Engineer: This site mixes greasy side chains with polar and charged ones, so a binder has to cover hydrocarbon without stranding groups that need water or a partner. The target is a DUF1659 domain-containing protein from Clostridium, and the binder is a nanobody.

Target: MAVEAISLGRTLILGTQVGYDQKGKAIIKKQRFNKIKDNATDENLMSVGEAIGTLLAGELSEVQKEERHALIQG

Starting nanobody: QVQLVETGGGLVQPGGSLRLSCAASGFISPNAVTGWARQVPGKGLEWVSYIGFGDITLYQDSVKGRFTISRDNAKSTVYLQMNSLKPEDTAVYYCATNDFTRGRPSGSPSWGQGTQVTVSS

Predicted complex (target, then binder):
């Protein structure tokens, strides 16, 4: 029997710089958005993230996609 | 230049529902991101939901399952259906939008003036 990878969904993660610590290192706040639409391309997700970044109080520093898979035997 | 007006706020008991509307004075691209943020007095601004390209919807964990964002492009209006409301949802709710050109936001964001939501016995 073949092993299959079954997607458990994708999460969009936006990191924004909201300040600096005492050593001058950026403080990053991350927001997670679960169960994003399966047919969204990486370009679509980046574009949505950048657009959201213009609305946030901090400076957008990164856009991440996280995906989990279950491995099962067919 | 797009003007945004929020409506639908009010006083509601815990467990109740409200539907907020964010009506635009002009055309908003289907590719634009519109978001709802809330301001609790004395605290920072908290973003709760977004709707963007391809009707991709995003929700802060604290409201997921209770709030639903949607839009009607023919009316240039974005809605936030708020169910199972809690006292901690009490805030001034603002909508904001930007346009979106060639995969990038264009122009400065437009903001509404806000609508008060109060959840109290």
């Amino acid at each position: 029997m073949a092993v299959e990878a079954i997607s458990l969904g994708r999460t969009l993660i936006l990191g924004t710089q909201v300040g600096y610590d005492q050593k001058g290192k950026a403080i990053i706040k991350k927001q997670r958005f679960n169960k994003i639409k399966d047919n969204a391309t990486d370009e679509n997700l980046m574009s949505v993230g950048e657009a959201i970044g213009t609305l946030l109080a901090g400076e957008l520093s990164e856009v991440q996609k996280e995906e989990r898979h279950a491995l099962i035997q067919g | 230049q797009v003007q945004l007006v929020e409506t639908g706020g009010g006083l509601v008991q815990p467990g109740g529902s409200l539907r907020l509307s964010c009506a635009a004075s002009g055309f908003i691209s289907p590719n634009a991101v519109t978001g709802w943020a809330r301001q609790v007095p004395g605290k920072g601004l908290e973003w709760v939901s977004y709707i963007g390209f391809g009707d991709i919807t995003l929700y802060q964990d604290s409201v997921k399952g209770r709030f639903t964002i949607s839009r009607d492009n023919a009316k240039s209006t974005v809605y936030l259906q708020m169910n199972s409301l809690k006292p901690e949802d009490t805030a001034v709710y603002y909508c904001a939008t930007n346009d979106f050109t060639r995969g990038r936001p264009s122009g400065s964001p437009s903001w509404g003036q806000g609508t008060q939501v109060t959840v109290s016995s």

Analyst: The site is largely helical, bordered by strand and loop residues. Every structure and binding effect here is computed, so however plausible, none is a measurement. Numbering runs sequentially along each chain, with no antibody scheme.

Engineer: The first round changes the binder's CDR1, V to L at position 33 and G to I at position 35. True or false: this binds less tightly than the starting design.

Analyst: True, it is predicted to bind less tightly. Binder V33 rests against target V48, A51 and I52, while G35 just grazes target L55. The variant has no reliable placement. Added bulk may crowd the helix, but neither change can be blamed individually.

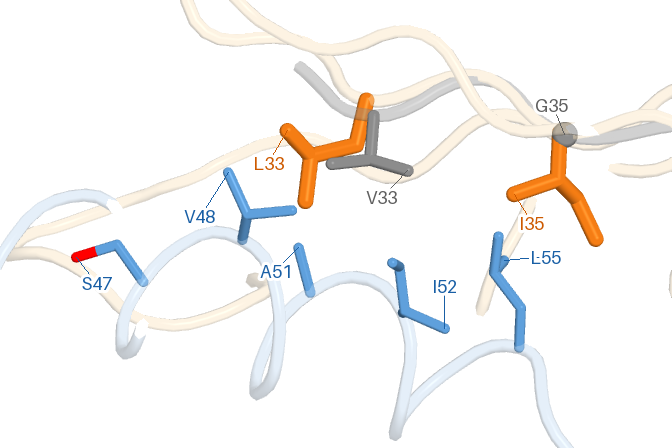
V to L at position 33 and G to I at position 35, overlaid on the earlier pose near target V48, A51, I52 and L55, with old side chains gray, new ones orange and target residues blue. Dashes in these pictures mark polar contacts in a single prediction; the discussion ignores those that don't recur across predictions.

Engineer: If the binder carried N to V at position 98, in CDR3, would binding get stronger?

Analyst: No, it is predicted to weaken. Binder N98 touches target A51 and hydrogen-bonds to its backbone and to target T54. Valine's side chain cannot make those bonds, which may matter here, though the variant's pose is too uncertain to tell.

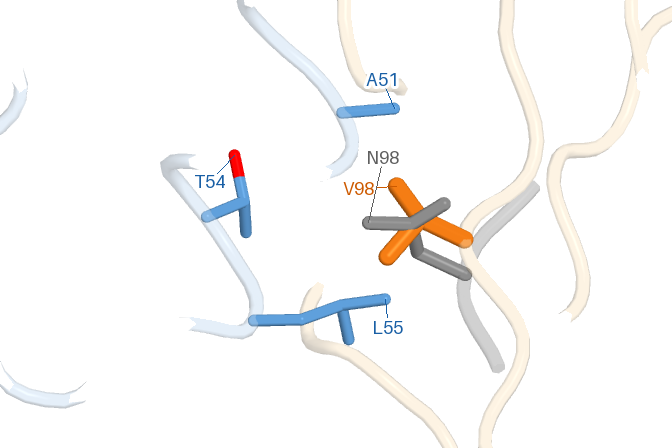
N to V at position 98, with target A51, T54 and L55.

Engineer: Is the variant with F to M at position 53, in CDR2, a stronger binder?

Analyst: Yes, stronger in the prediction, and it becomes the best design so far. The phenylalanine contacts target N44. Methionine keeps that contact and reaches target S47, while binder I56 picks up target L45. A flexible chain may settle against the helix more easily than a rigid ring.

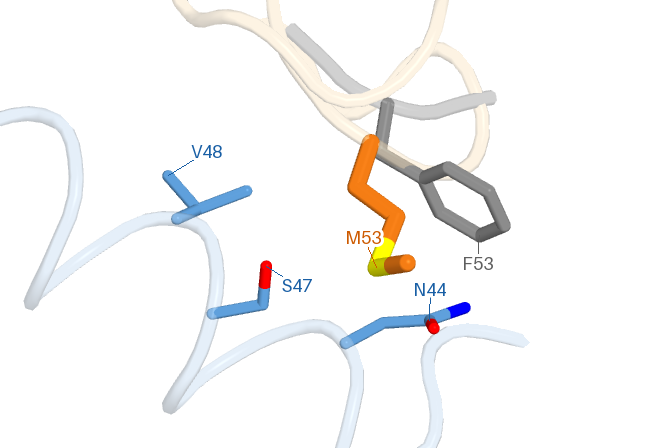
F to M at position 53, with target N44, S47 and V48.

Engineer: Does combining M to P at position 53 with N to V at position 98 cost us any binding?

Analyst: Yes, predicted binding is lost. In the best design so far, binder M53 meets target N44 and S47, and binder N98 meets target A51. The double variant cannot be placed with confidence, and this round cannot separate the two changes.

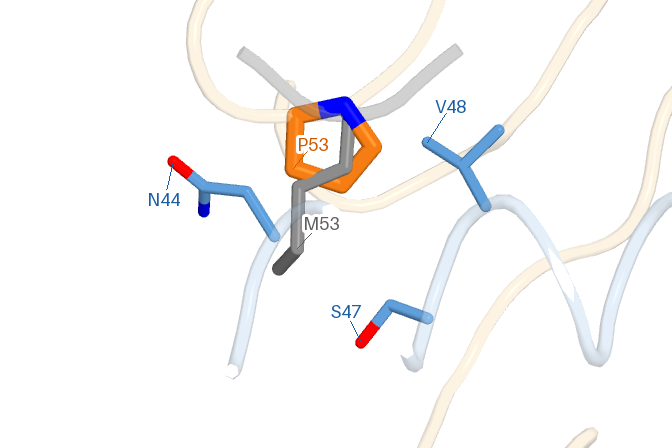
M to P at position 53, with target N44, S47 and V48.

Engineer: Quick question: does M to P at position 53 alone make it bind better?

Analyst: No, it is modelled to bind worse. Proline gives up target N44 and S47 and touches V48 instead. Its ring restricts the backbone, which may keep CDR2 from lying comfortably along the helix.

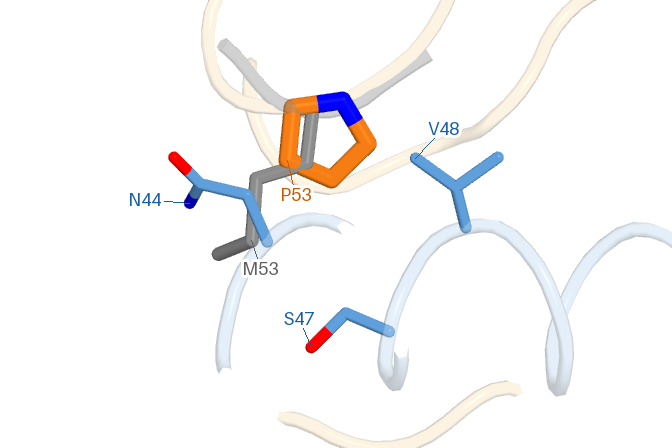
M to P at position 53, with target N44, S47 and V48.

Engineer: Does Y to R at position 50, in CDR2, represent an improvement?

Analyst: No, a large predicted regression. Binder Y50 lies against target F33, I52 and L55, all hydrophobic. No dependable pose emerges with arginine, plausibly because it swaps an aromatic ring for a charge that those neighbours cannot satisfy.

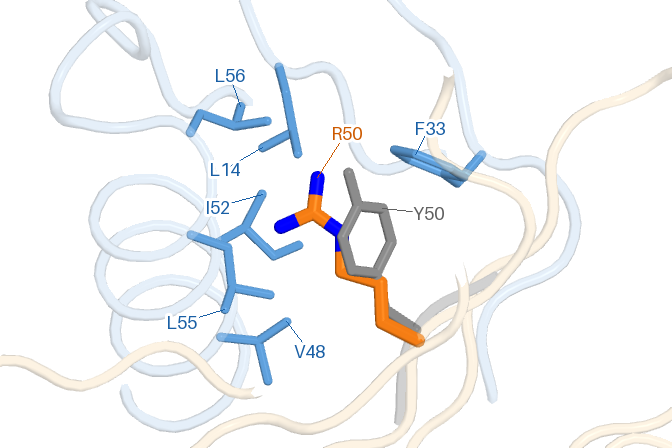
Y to R at position 50, overlaid on the earlier pose near target F33, I52 and L55.

Engineer: True or false: with M to A at position 53, it binds less tightly than the best design so far.

Analyst: False; it is predicted to bind more tightly, so we carry alanine forward. It keeps target N44 and lets go of S47, so methionine's extra reach seems dispensable. My inference is that this spot prefers little bulk, provided the backbone escapes proline's restriction.

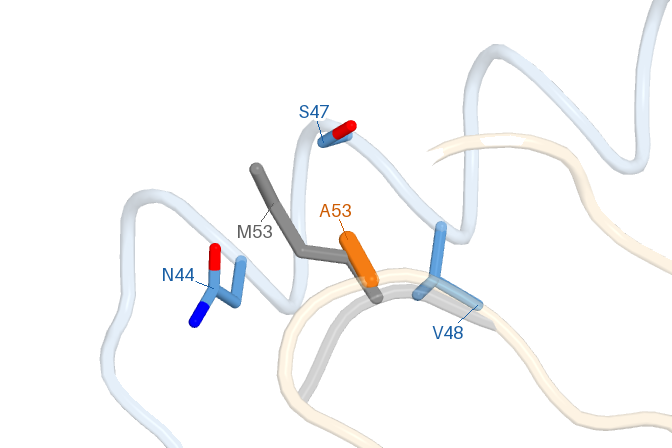
M to A at position 53, with target N44, S47 and V48.

Engineer: If the binder carried A to P at position 53 and N to I at position 98, would binding strengthen?

Analyst: No, the prediction is that it weakens greatly. Binder A53 touches target N44, and binder N98 touches target A51 and hydrogen-bonds to T54. The variant's position on the target is unresolved. Proline is already suspect, but isoleucine's share is unknown.

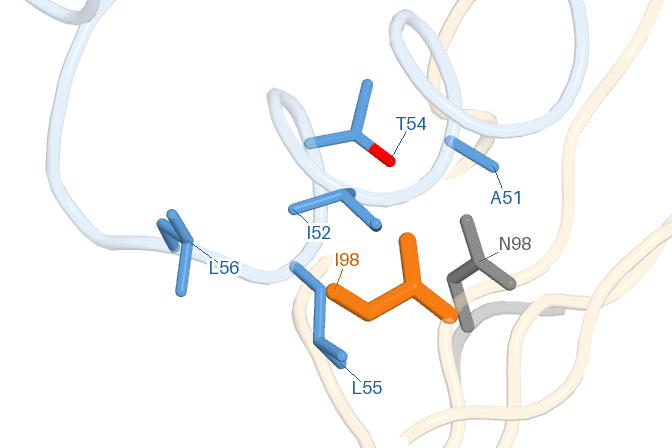
N to I at position 98, overlaid on the earlier pose near target A51, T54 and L55.

Engineer: With A53 now in the binder, does N to V at position 98 give a stronger binder?

Analyst: No, a weaker one in the model. Valine contacts target A51 and L55 but forfeits the hydrogen bond to T54. Elsewhere, binder F100 gains target A51, while binder V33 loses target I52, binder W47 loses target L56, and binder G54 loses its backbone hydrogen bond to target K37. That suggests the whole binder shifts, offsetting the new hydrophobic contact.

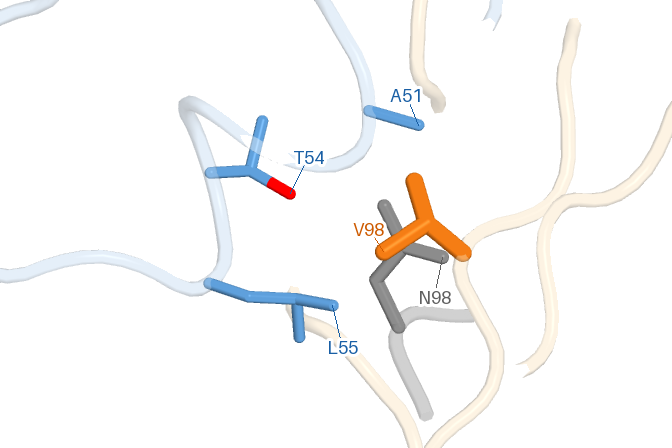
N to V at position 98, with target A51, T54 and L55.

Engineer: Does L to Q at position 58, in CDR2, cost us anything?

Analyst: Yes, a great deal of predicted binding. Binder L58 nestles against target L12 and F33 on the strands. Glutamine yields no trustworthy pose. It is similar in size, so the likely trouble is a polar amide shedding water to face hydrocarbon.

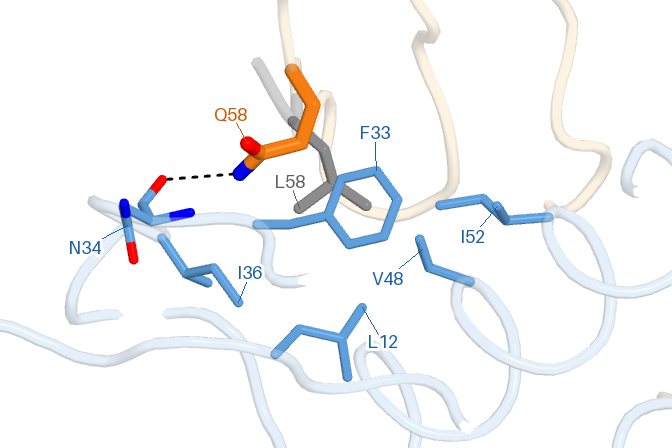
L to Q at position 58, with target L12 and F33.

Engineer: Quick question: does I to Q at position 56, in the same loop, help binding?

Analyst: No, it is expected to bind far worse. Binder I56 fits among target A40, N44, L45 and V48, where a loop meets the helix. With glutamine, the model finds no convincing arrangement. This mostly nonpolar niche probably suits a branched hydrocarbon better than an amide.

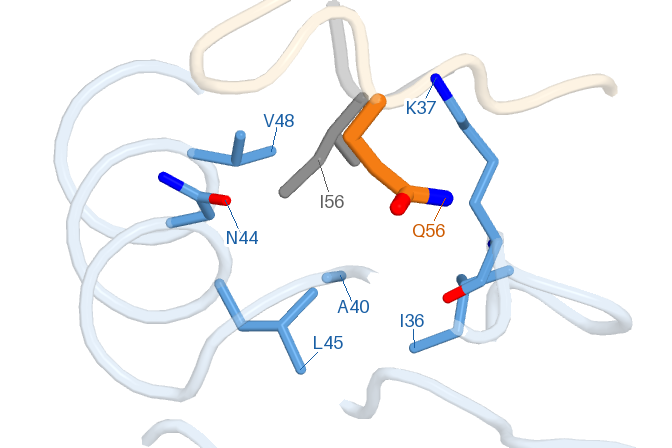
I to Q at position 56, with target A40, N44, L45 and V48.

Engineer: Is A to Y at position 53 an improvement?

Analyst: No, the computed regression is large. Tyrosine still touches target N44 and binder F100 gains target A51, but binder I56 loses target L45. That contact is also missing with phenylalanine at 53, so a ring here may prop the loop away from its niche.

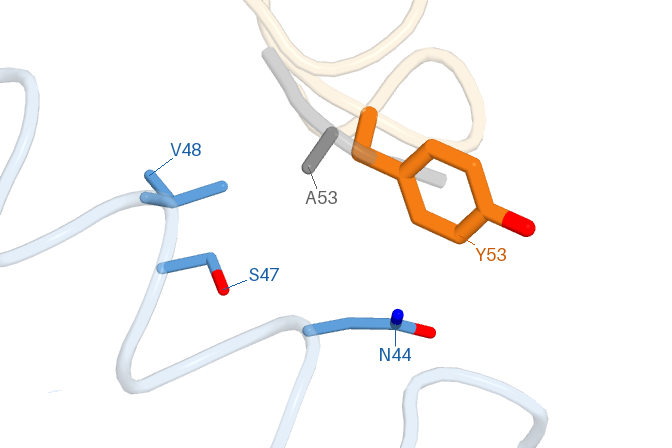
A to Y at position 53, with target N44, S47 and V48.

Engineer: True or false: N to K at position 98 binds less tightly than the best design so far.

Analyst: True, far less tightly by prediction. Asparagine's contact with target A51 and hydrogen bond to T54 give way to lysine lying against T54 and L55, while binder F100 gains target A51. Lysine forms no salt bridge, so a long, charged chain may be hard to accommodate here.

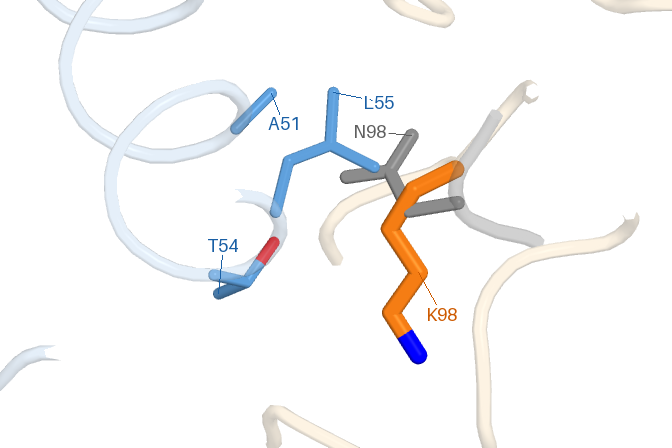
N to K at position 98, with target A51, T54 and L55.

Engineer: If the binder carried V to A at position 33 and A to E at position 53, would binding get stronger?

Analyst: No, it is predicted to fall sharply, and no credible pose results. Alanine could leave a gap where binder V33 meets target V48, A51 and I52, while glutamate brings size and charge to the spot beside target N44. Either or both could be responsible.

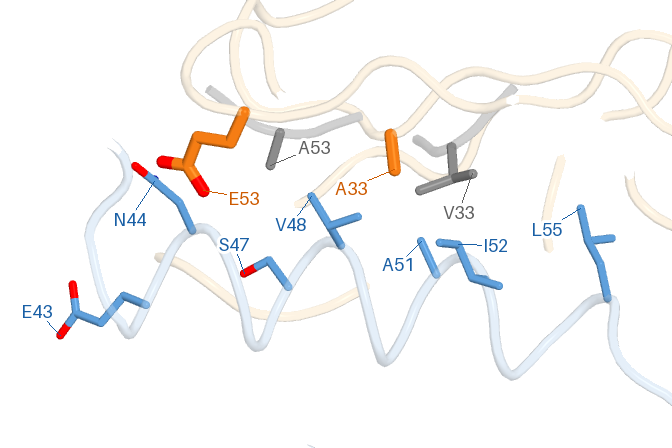
V to A at position 33 and A to E at position 53, with target N44, V48, A51 and I52.

Engineer: Is the variant with Y to F at position 50 and Y to L at position 59, both in CDR2, stronger?

Analyst: No, it is computed to be much weaker. Phenylalanine keeps tyrosine's contacts with target F33, I52 and L55, and binder position 59 only brushes target F33 before and after. The contacts don't explain the loss, and neither change is tested alone.

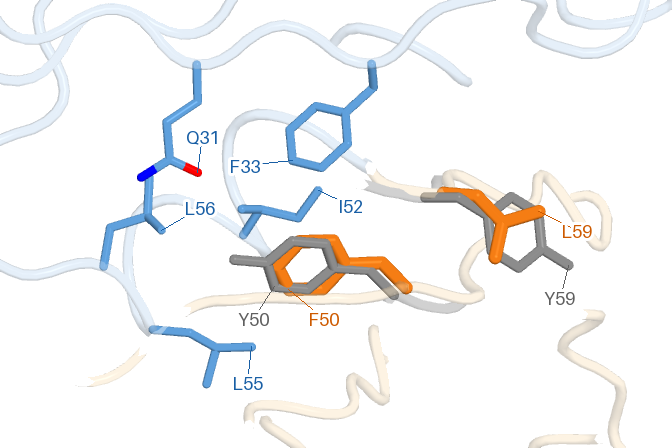
Y to F at position 50 and Y to L at position 59, with target F33, I52 and L55.

Engineer: Do G to K at position 54 and D to G at position 55, also in CDR2, cost us binding?

Analyst: Yes, the model shows a loss. Binder G54's backbone hydrogen bond to target K37 disappears, and the new lysine merely skims target N44. Binder position 55 stays marginal to K37, and binder I56 loses target L45. Moving the glycine may reshape the turn, or the more positive loop may suit K37 poorly; the pair leaves that open.

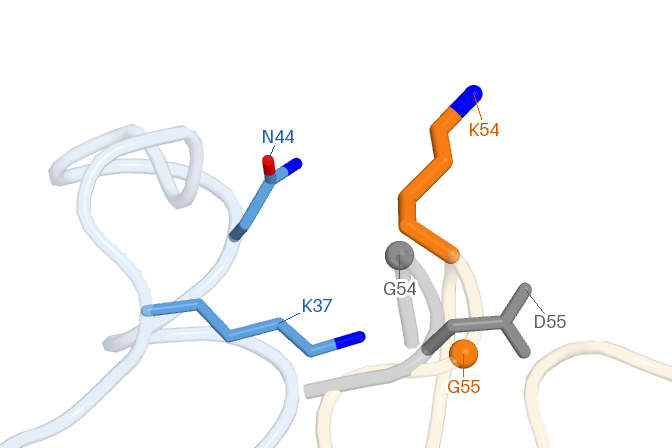
G to K at position 54 and D to G at position 55, with target K37 and N44.

Engineer: Quick question: does N to Q at position 98 make it bind better?

Analyst: No, predicted binding is far worse. Glutamine retains the amide with which binder N98 hydrogen-bonds to target T54, but adds a carbon, and the complex becomes too uncertain to read. Together with lysine, this suggests there is little room for length beside target A51.

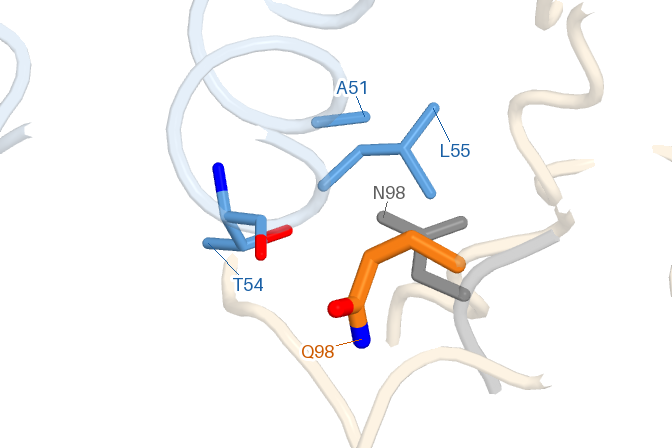
N to Q at position 98, overlaid on the earlier pose near target A51, T54 and L55.

Engineer: Do N to V at position 98 and F to V at position 100, both in CDR3, represent an improvement?

Analyst: Yes, a predicted improvement, and we keep both. Binder V98 trades the hydrogen bond to target T54 for contact with L55, retaining A51. Binder F100 only grazes target A51, and V100 is similarly light on S47 and A51. Binder V33 loses target I52, but binder G103 gains a backbone hydrogen bond to target S47, and binder R104 gains a salt bridge with target E50.

Since V98 alone fares worse, the change at 100 helps in its company, perhaps because removing the ring lets CDR3 settle along the helix. V100 is untested without V98.

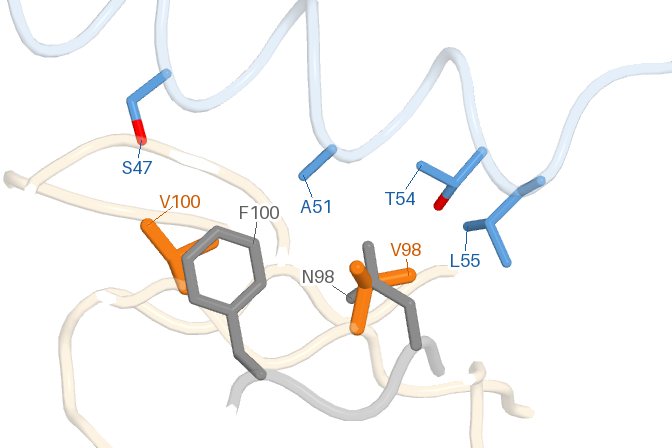
N to V at position 98 and F to V at position 100, with target S47, A51, T54 and L55.

Engineer: Which design is best overall?

Analyst: That one, with A53, V98 and V100. It is predicted to bind far better than the starting nanobody, with a confidently modelled interface.

Final nanobody: QVQLVETGGGLVQPGGSLRLSCAASGFISPNAVTGWARQVPGKGLEWVSYIGAGDITLYQDSVKGRFTISRDNAKSTVYLQMNSLKPEDTAVYYCATVDVTRGRPSGSPSWGQGTQVTVSS

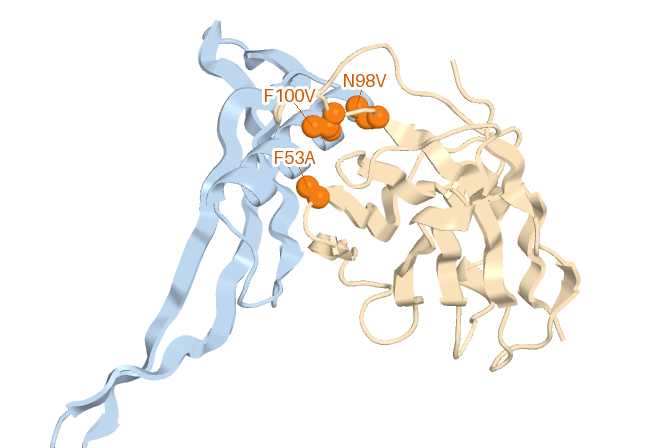
The whole final complex, with the target pale blue, the binder pale orange and the side chains that differ from the start as orange spheres.

Engineer: So what does this target want from a binder?

Analyst: The predictions favor a hydrophobic centre: binder Y50 against target F33, I52 and L55, binder L58 against target L12 and F33, and binder I56 in the niche around target L45 and V48. Binder V33, W47, P105 and P109 cover more of the helix. Around that centre, binder G54, K64 and G103 hydrogen-bond to target K37, N34 and S47 respectively, and binder R104 pairs with target E50.

They also favor alanine at binder position 53, and compact valines at 98 and 100 together. They argue against charge at 50, amides at 56 or 58, aromatic rings or proline at 53, long side chains at 98, and valine at 98 while phenylalanine remains at 100.